Substitutions in an antibody Fv modelled against a Xanthomonas protein

The target is a peptidoglycan-binding domain-containing protein from Xanthomonas sp. MUS 060.

Target sequence: MTAHPLEPGDRSVAVQSLQQHLQAIGATDHDGKAIRDDKHYGPRTQQAVENFQRWAGREPTGIADPGTLEALQTHAQFAARQKTQDLATDRPPFGRPS

Starting heavy (HC) and light (LC) variable domains, each numbered sequentially: VH: EVKLEESGGGLVQAGGSMKLSCVASGFTFSYYLMNWVRQSPEKGLEWVAEIRNKLFNYATHYAESVKGRFSISRDDSRSTVYLQMNNLRAEDTGIYYCTRTPYYPNQGNLYWGQGTSVTVSS VL: DIVLTQSPASLAVSPGQRATISCRPSESLLKSGRLGFNWFQQKPGQPPKLLIYAASKLESGVPARFTGSGSGTDFSLNIHPMEEDDIAMYFCQQNDYHSWTFGGGTKLEIK

Predicted complex (target, then binder):
Amino acid sequence: MTAHPLEPGDRSVAVQSLQQHLQAIGATDHDGKAIRDDKHYGPRTQQAVENFQRWAGREPTGIADPGTLEALQTHAQFAARQKTQDLATDRPPFGRPS
Amino acid sequence: EVKLEESGGGLVQAGGSMKLSCVASGFTFSYYLMNWVRQSPEKGLEWVAEIRNKLFNYATHYAESVKGRFSISRDDSRSTVYLQMNNLRAEDTGIYYCTRTPYYPNQGNLYWGQGTSVTVSS
Amino acid sequence: DIVLTQSPASLAVSPGQRATISCRPSESLLKSGRLGFNWFQQKPGQPPKLLIYAASKLESGVPARFTGSGSGTDFSLNIHPMEEDDIAMYFCQQNDYHSWTFGGGTKLEIK
């Protein structure tokens, strides 16, 4: 349980957990590329945190403070439930096969 | 089957008011973000307003051209999104679509209703 | 606000050939943390339909002859081979954390 910020340069299992939450919500670096869960808080992880913070209406610091970590966990859980509901209820858009 | 059905459009005099509704079915409405987009021959497609879900405390955003005149709202128990339009102008004329948008904007599954026509006479 | 400039405004393509539609944002979407870039098809009397999301990902049920590419300030939609069913208006759209912007559209016709 991390009660302190995760920030650029950090290497840990806690960073990997952060990266997995970012993957689950679909947050990307500034190039739109998915980030890796390599336990290294590098520039791409920082950019994904910034993008999430902007989307969630938080200050885009690129630092995973405790509030950002809690928000990421909550949003990742919600994103997973939304995907499960989409798979259970959605139909493909109407279109013609080629 | 995902279905979005707009209603409430029609003819209205400039300065008047109108309220649009969009009833959703075939999905869990409360999980999604909802938007209004309008279309006219002169301006093409133009985003109007967004309302987010409970996770975002139902936050709203408006295009500058409608800010202060339009109000978006939703009732999750009725699977319905609304657009209250006040002080209408001729440039508000168009077809108004509601959209279902996913939680994060890069994920697809964005759906449009059939639209409802609004004509503002001067 | 970001302006999306589509070109050409109108395009006629022979069946079986390649159609290319361009969309250029007024500023690089790389700096904005690109949240969404979509292509829509709209046939007369119908609402728009999503074809491509995240610049290059094909929406379910859309034929593989549609491809999206590009980044930053240059995006394109390719249709190959062109079919009569592809006669429509095409719009690009960007979705940032606050708002949406649409291109002016491209009318695609059979030559």
């Amino acid at each position: 349980m991390t009660a302190h910020p995760l920030e650029p340069g950090d290497r840990s299992v806690a960073v990997q957990s952060l990266q997995q939450h970012l993957q689950a919500i679909g947050a990307t670096d500034h190039d739109g590329k998915a980030i890796r869960d390599d336990k290294h808080y590098g520039p791409r992880t920082q950019q994904a945190v910034e993008n999430f913070q902007r989307w969630a209406g938080r200050e885009p610091t690129g630092i995973a403070d405790p509030g950002t970590l809690e928000a990421l966990q909550t949003h990742a859980q919600f994103a997973a439930r939304q995907k499960t509901q989409d798979l259970a209820t959605d139909r493909p858009p109407f279109g013609r096969p080629s | 089957e995902v279905k979005l059905e707009e209603s409430g459009g029609g003819l209205v005099q400039a300065g008047g008011s109108m309220k649009l509704s969009c009833v959703a079915s075939g999905f869990t409405f409360s999980y999604y973000l909802m938007n209004w987009v309008r279309q006219s021959p002169e301006k093409g497609l133009e985003w109007v307003a967004e309302i987010r879900n409970k996770l975002f405390n139902y936050a709203t955003h408006y295009a500058e051209s409608v800010k202060g005149r339009f109000s978006i709202s939703r009732d999750d128990s009725r699977s319905t999104v609304y657009l209250q339009m006040n002080n209408l102008r001729a440039e508000d004329t168009g077809i108004y679509y509601c959209t279902r948008t996913p939680y994060y904007p890069n994920q697809g599954n964005l759906y449009w209703g059939q639209g409802t026509s609004v004509t503002v006479s001067s | 606000d970001i302006v999306l400039t589509q070109s050409p405004a109108s395009l006629a393509v022979s069946p079986g050939q390649r159609a290319t539609i361009s969309c250029r944002p007024s500023e690089s979407l790389l700096k904005s943390g690109r949240l969404g870039f979509n292509w829509f098809q709209q046939k007369p009397g119908q609402p728009p339909k999503l074809l491509i999301y995240a610049a290059s990902k094909l929406e379910s049920g859309v034929p593989a002859r549609f491809t999206g590419s590009g980044s930053g300030t240059d995006f394109s939609l390719n249709i190959h081979p062109m079919e009569e069913d592809d006669i429509a208006m095409y719009f690009c759209q960007q979705n940032d954390y606050h708002s949406w912007t649409f291109g002016g559209g491209t009318k695609l016709e059979i030559k």

None of these binders was made or tested, so all structures and binding outcomes are predictions.

The first mutant combined HC Leu33 to Phe with LC Leu30 to Ser, and it scored below the starting design. Phe33 lay against target Trp55 as the leucine had, while Ser30 gave up a faint contact with target His30 and Asp31. The Fv shifted, and HC Arg52 lost both its packing against target Trp55 and its hydrogen bond to that backbone, which may explain the drop. The start remained the working design.

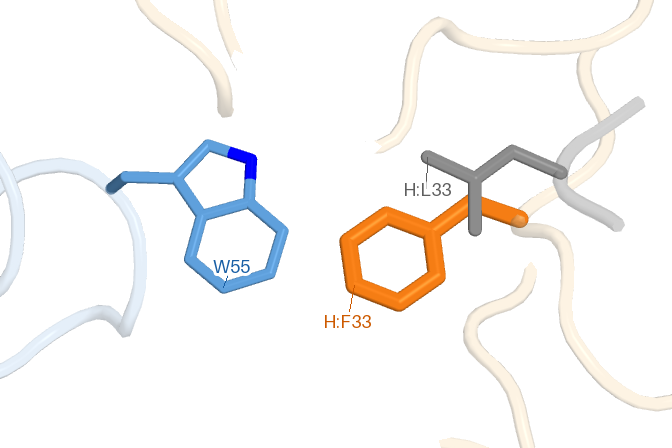
HC Leu33 to Phe beside target Trp55, with the old side chain gray, the new one orange and target residues blue. In every panel, a dashed line is a polar contact in that particular model; some don't hold up in repeat predictions, and the text doesn't count them.

HC Tyr32 to Thr with HC Arg100 to Tyr scored far below the working design. Tyr32 had rested on target Gln82 and hydrogen-bonded to Asp86, and Arg100 had formed a salt bridge with target Asp90. Threonine is much shorter and tyrosine is uncharged, so both links to acidic residues were probably lost, though the mutant could not be placed reliably.

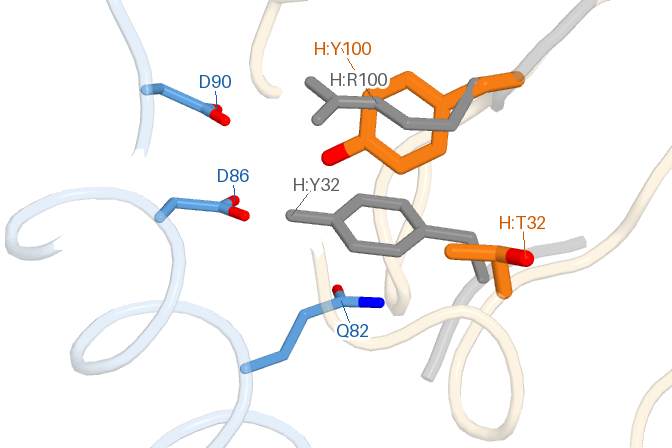
HC Tyr32 to Thr and HC Arg100 to Tyr, overlaid on the earlier pose near target Gln82, Asp86 and Asp90.

Pairing HC Tyr103 to Leu with LC Leu30 to Ser gave a mutant that scored above the working design. In CDR-H3, Tyr103 had touched target Ile25, His75 and Phe78 and made several hydrogen bonds. Leu103 kept only Phe78, but neighboring HC Tyr104 took over Ile25 and His75, including a hydrogen bond to the histidine. The smaller side chain may have made room for it. Ser30 had no lasting contact, and HC Leu33 and Arg52 came away from target Trp55. Both substitutions entered the working design.

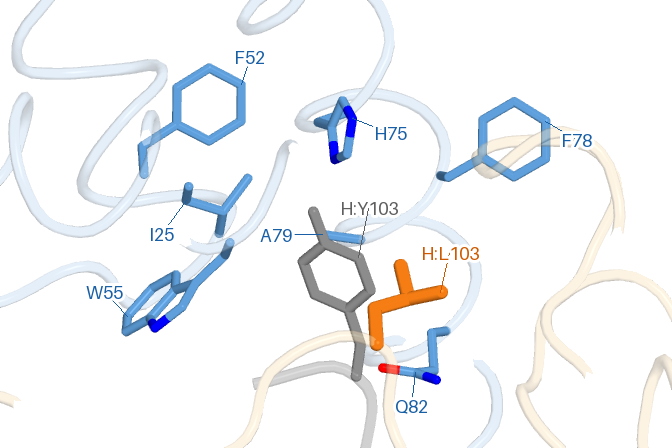
HC Tyr103 to Leu among target Ile25, Trp55, His75 and Phe78.

Changing HC Leu103 to Tyr, with LC Ser30 retained, scored far below the working design. The restored tyrosine reclaimed target Ile25 and His75 and touched Trp55. In the shifted pose, HC Tyr104 left His75 for Ala27 and Phe52, and HC Asn106 lost target Trp55. This single reversal points to leucine as the source of the previous gain, so Leu103 stayed.

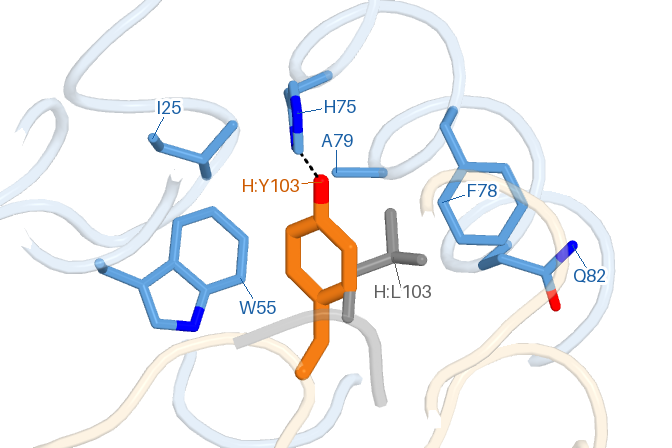
HC Leu103 to Tyr near target Ile25, Trp55, His75 and Phe78.

The mutant carrying HC Tyr31 to Gln and HC Asn106 to Ser also scored far below the working design. Tyr31 had lain against target Phe78 and Arg81. Gln31 kept Phe78 and hydrogen-bonded to Gln82 and Gln85, but left Arg81. Asn106 had bonded to the backbone of target Gly26 and touched Trp55, whereas the shorter serine only grazed Gly26 and Thr28. The new polar contacts apparently did not make up for these losses.

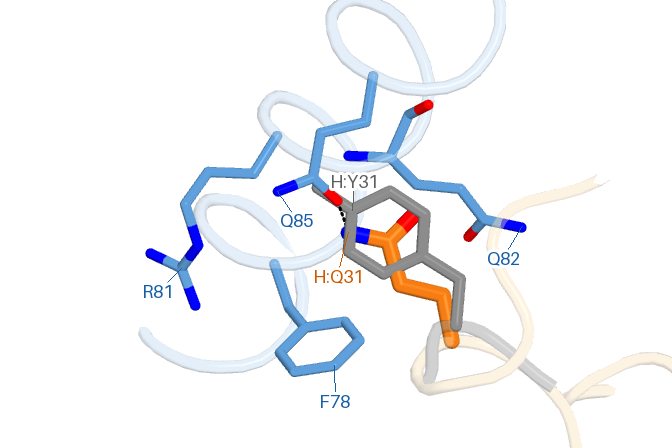
HC Tyr31 to Gln by target Phe78, Arg81, Gln82 and Gln85, with the old binder overlaid on the new pose.

With HC Leu55 to Asn and HC Phe56 to Asn, the score fell far below the working design. These CDR-H2 residues had covered part of a target helix, Leu55 on Thr74, His75 and Phe78, and Phe56 on His75. No dependable pose emerged, but two small amides would plausibly cover that surface poorly.

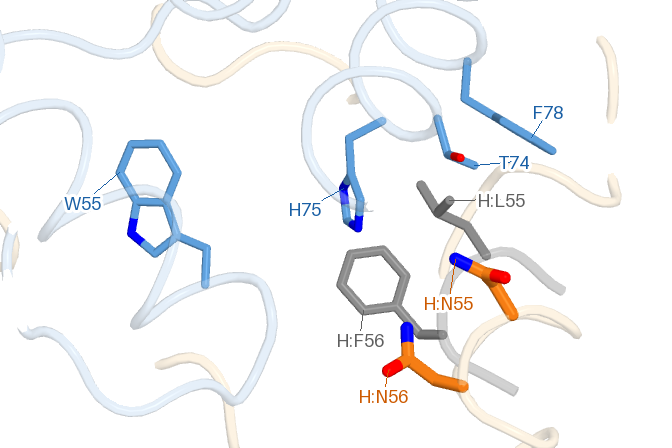
HC Leu55 to Asn and HC Phe56 to Asn, overlaid on the earlier pose near target Trp55, Thr74, His75 and Phe78.

HC Phe56 to Leu plus HC Tyr104 to Trp scored far below the working design too. Both original rings had touched target His75, with Tyr104 also hydrogen-bonding to it and contacting Ile25 and Trp55. Tryptophan is bulkier and lacks the hydroxyl, and leucine offers no flat ring. Either could have hurt, and the placement was too uncertain to say which.

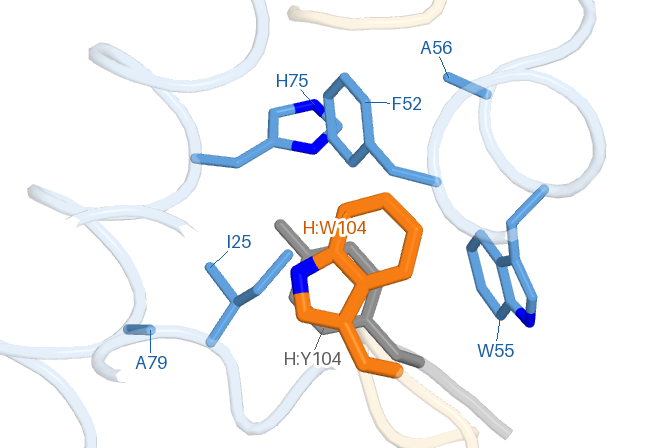
HC Tyr104 to Trp among target Ile25, Phe52, Trp55 and His75.

Next, HC Tyr31 to Phe and HC Leu55 to Glu together scored far below the working design. Phe31 still met target Phe78 and Arg81, and touched Gln82 without the earlier backbone hydrogen bond. Glu55 kept leucine's neighbors, target Thr74, His75 and Phe78, but brought a charge to a largely nonpolar contact. Partly burying that carboxylate is a plausible cost, although it was not tested alone. LC Lys57 also lost its bond to the backbone of target Gly32.

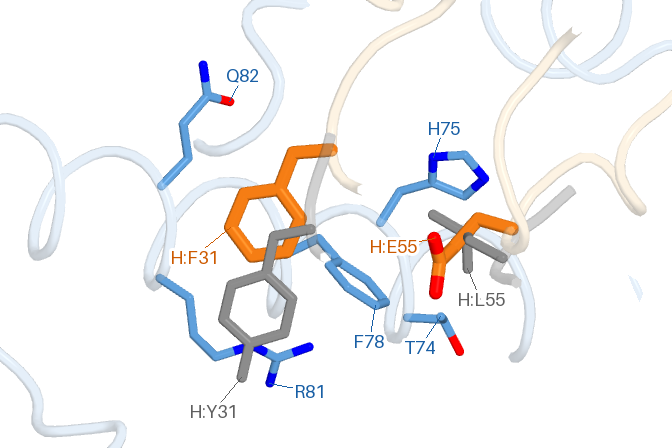
HC Tyr31 to Phe and HC Leu55 to Glu along target Thr74, His75, Phe78, Arg81 and Gln82.

LC Lys31 to Val scored about level with the working design. Valine preserved the contact with target His30 but could not form lysine's salt bridge to Asp31, and the bond from LC Lys57 to target Gly32 disappeared. These polar links to a target loop seemed to contribute little. The lysine was kept.

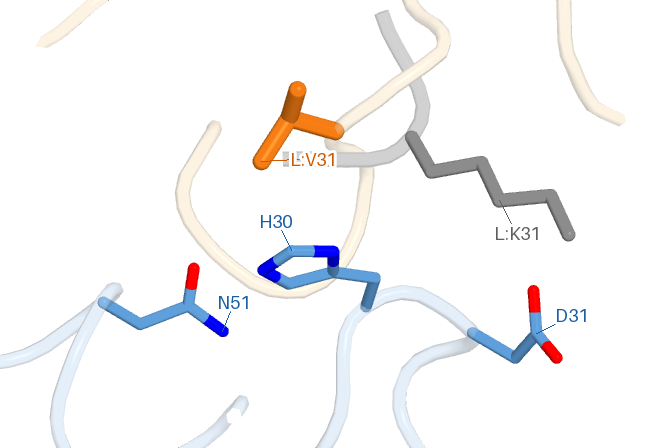
LC Lys31 to Val near target His30, Asp31 and Asn51.

A mutant with HC Tyr31 to Asn and HC Gln107 to Asp scored below the working design. Asn31 touched target Phe78 and Gln82 and bonded to Gln85, but lost Arg81, much as glutamine had. Gln107 had hydrogen-bonded to the backbone of target Ile25, which the shorter aspartate, unable to donate a side-chain hydrogen bond, hardly reached. The pose moved, and either substitution could have been responsible.

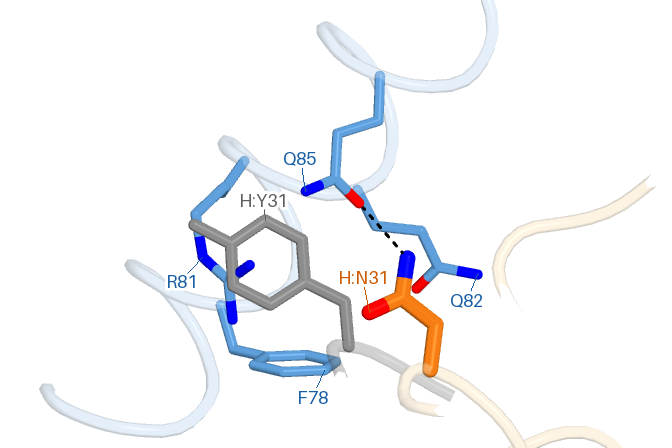
HC Tyr31 to Asn beside target Phe78, Arg81, Gln82 and Gln85.

For HC Tyr32 to Gln with HC Phe56 to Met, the result was a score far below the working design. Gln32 only brushed target Gln82 and lost tyrosine's bond to Asp86, while Met56 moved from target His75 to Trp55 and Ala56. As the Fv shifted, HC Leu33 regained target Trp55, but HC Asn106 lost it and HC Tyr104 let go of His75. Removing both rings appeared to loosen the hold on the helix bearing His75 and Gln82.

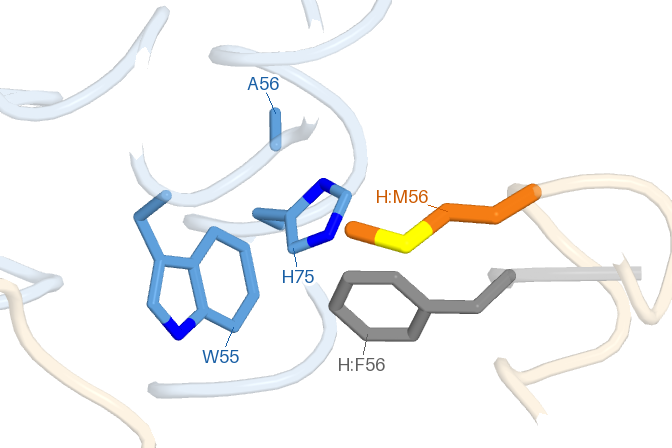
HC Phe56 to Met near target Trp55, Ala56 and His75.

HC Tyr104 to His with LC Leu35 to Phe scored far below the working design. Histidine is smaller and more polar than tyrosine and might not span target Ile25, Trp55 and His75. LC Leu35 had only skimmed the target, around Thr28 to Gly32, Asn51 and Trp55. The model gave no trustworthy arrangement in which to judge either new side chain.

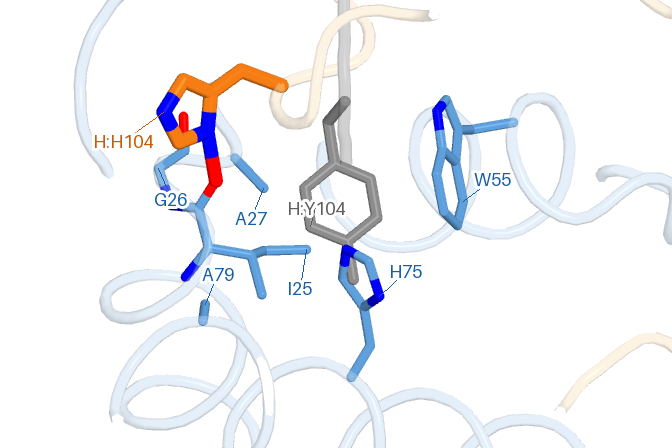
HC Tyr104 to His among target Ile25, Ala27, Trp55 and His75.

Combining HC Leu55 to Phe with HC Tyr104 to Asp likewise scored far below the working design, again without a reliable pose. Aspartate replaced the ring that had contacted target Ile25, Trp55 and His75 with a short, charged group, a likely mismatch. Whether phenylalanine could fit in leucine's place against target Thr74, His75 and Phe78 remained unresolved.

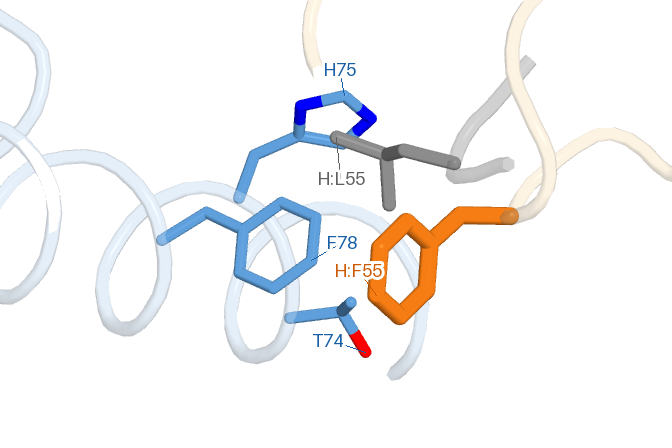
HC Leu55 to Phe beside target Thr74, His75 and Phe78.

On its own, HC Leu33 to Phe scored above the working design. Leu33 had no stable contact at this stage, whereas the larger ring reached target Trp55 and His75. The pose adjusted, with HC Arg52 bonding to the backbone of target Trp55 and Ala56, and HC Thr28 to Gln82. Meanwhile HC Leu55 left target His75 and Phe78, and HC Tyr104 lost its bond to His75. This mutant differed from the first only in having Leu103, which suggests that the benefit of Phe33 depended on that leucine. Phe33 joined the working design.

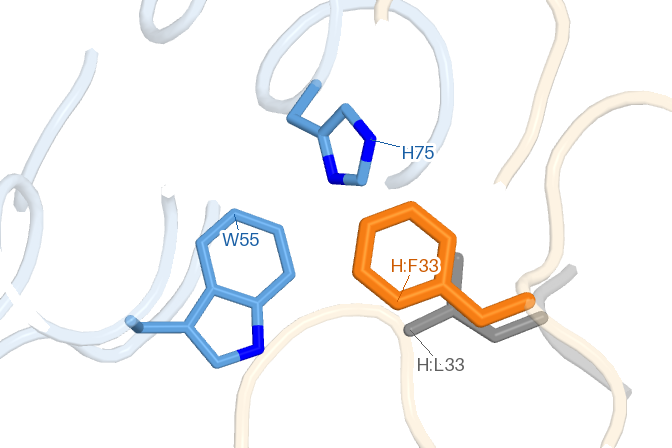
HC Leu33 to Phe near target Trp55 and His75, with the old binder overlaid on the new pose.

HC Leu110 to Trp together with LC Asn95 to Asp scored above the working design, and both were adopted. Neither position held a steady target contact before or after. Elsewhere, HC Leu55 returned to target His75 and Phe78 while leaving Ala71, and HC Leu103 settled against His75. Hydrogen bonds from HC Arg52 to target Ala56 and from HC Asn53 to His75 were lost. An indirect effect on the loops is possible, but the contacts do not establish a cause or credit either substitution.

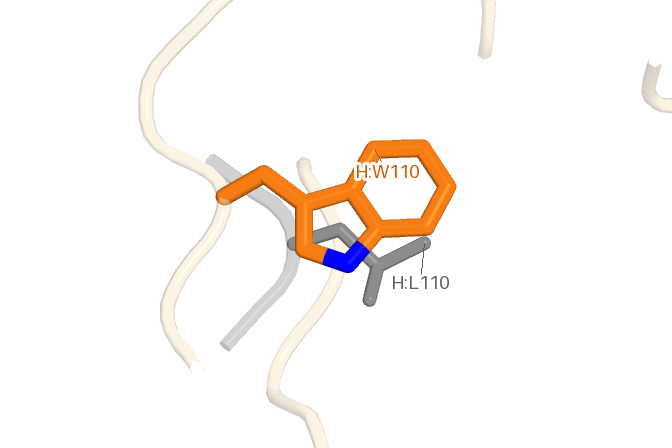
HC Leu110 to Trp, with no target residue close enough to draw.

That mutant was the best overall, scoring far above the start with a confidently predicted interface. It carried HC Phe33, Leu103 and Trp110, and LC Ser30 and Asp95.

Final sequences: VH: EVKLEESGGGLVQAGGSMKLSCVASGFTFSYYFMNWVRQSPEKGLEWVAEIRNKLFNYATHYAESVKGRFSISRDDSRSTVYLQMNNLRAEDTGIYYCTRTPLYPNQGNWYWGQGTSVTVSS VL: DIVLTQSPASLAVSPGQRATISCRPSESLSKSGRLGFNWFQQKPGQPPKLLIYAASKLESGVPARFTGSGSGTDFSLNIHPMEEDDIAMYFCQQDDYHSWTFGGGTKLEIK

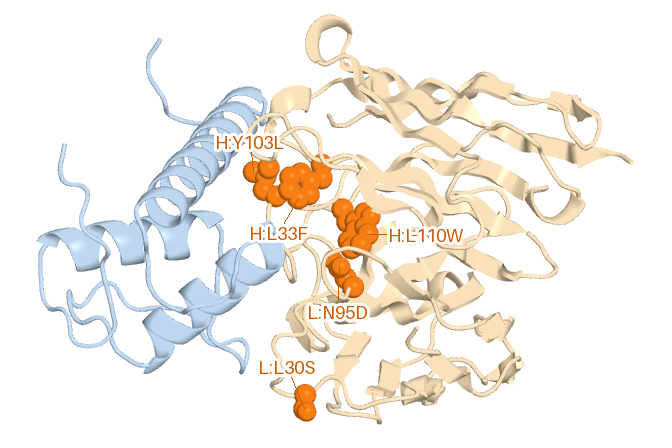
The whole final complex, with the target pale blue, the binder pale orange and side chains that differ from the start as orange spheres.

For this target, the predictions favor surrounding its Trp55 with rings, supplied here by HC Phe33, Phe56, Tyr104 and Pro105 and LC Tyr97, while HC Arg52 bonds to its backbone. On the target helix running from Thr74 to Gln85, they favor nonpolar leucines at HC 55 and 103 near His75, tyrosines at HC 31 and 32 over the stretch from Phe78 to Gln82, and hydrogen bonds from HC Thr28. HC Tyr104 also reaches target Ile25, Ala27 and Phe52, and HC Gln107 bonds to the backbone of target Gly26.

The clearest preference was leucine over tyrosine at HC 103, with phenylalanine at HC 33 alongside it. The salt bridge to target Asp31 appeared dispensable. The predictions argue against small polar or acidic side chains at HC 55, 56 and 104, and against replacing the tyrosines at HC 31, 32 and 104, although those warnings all come from paired substitutions.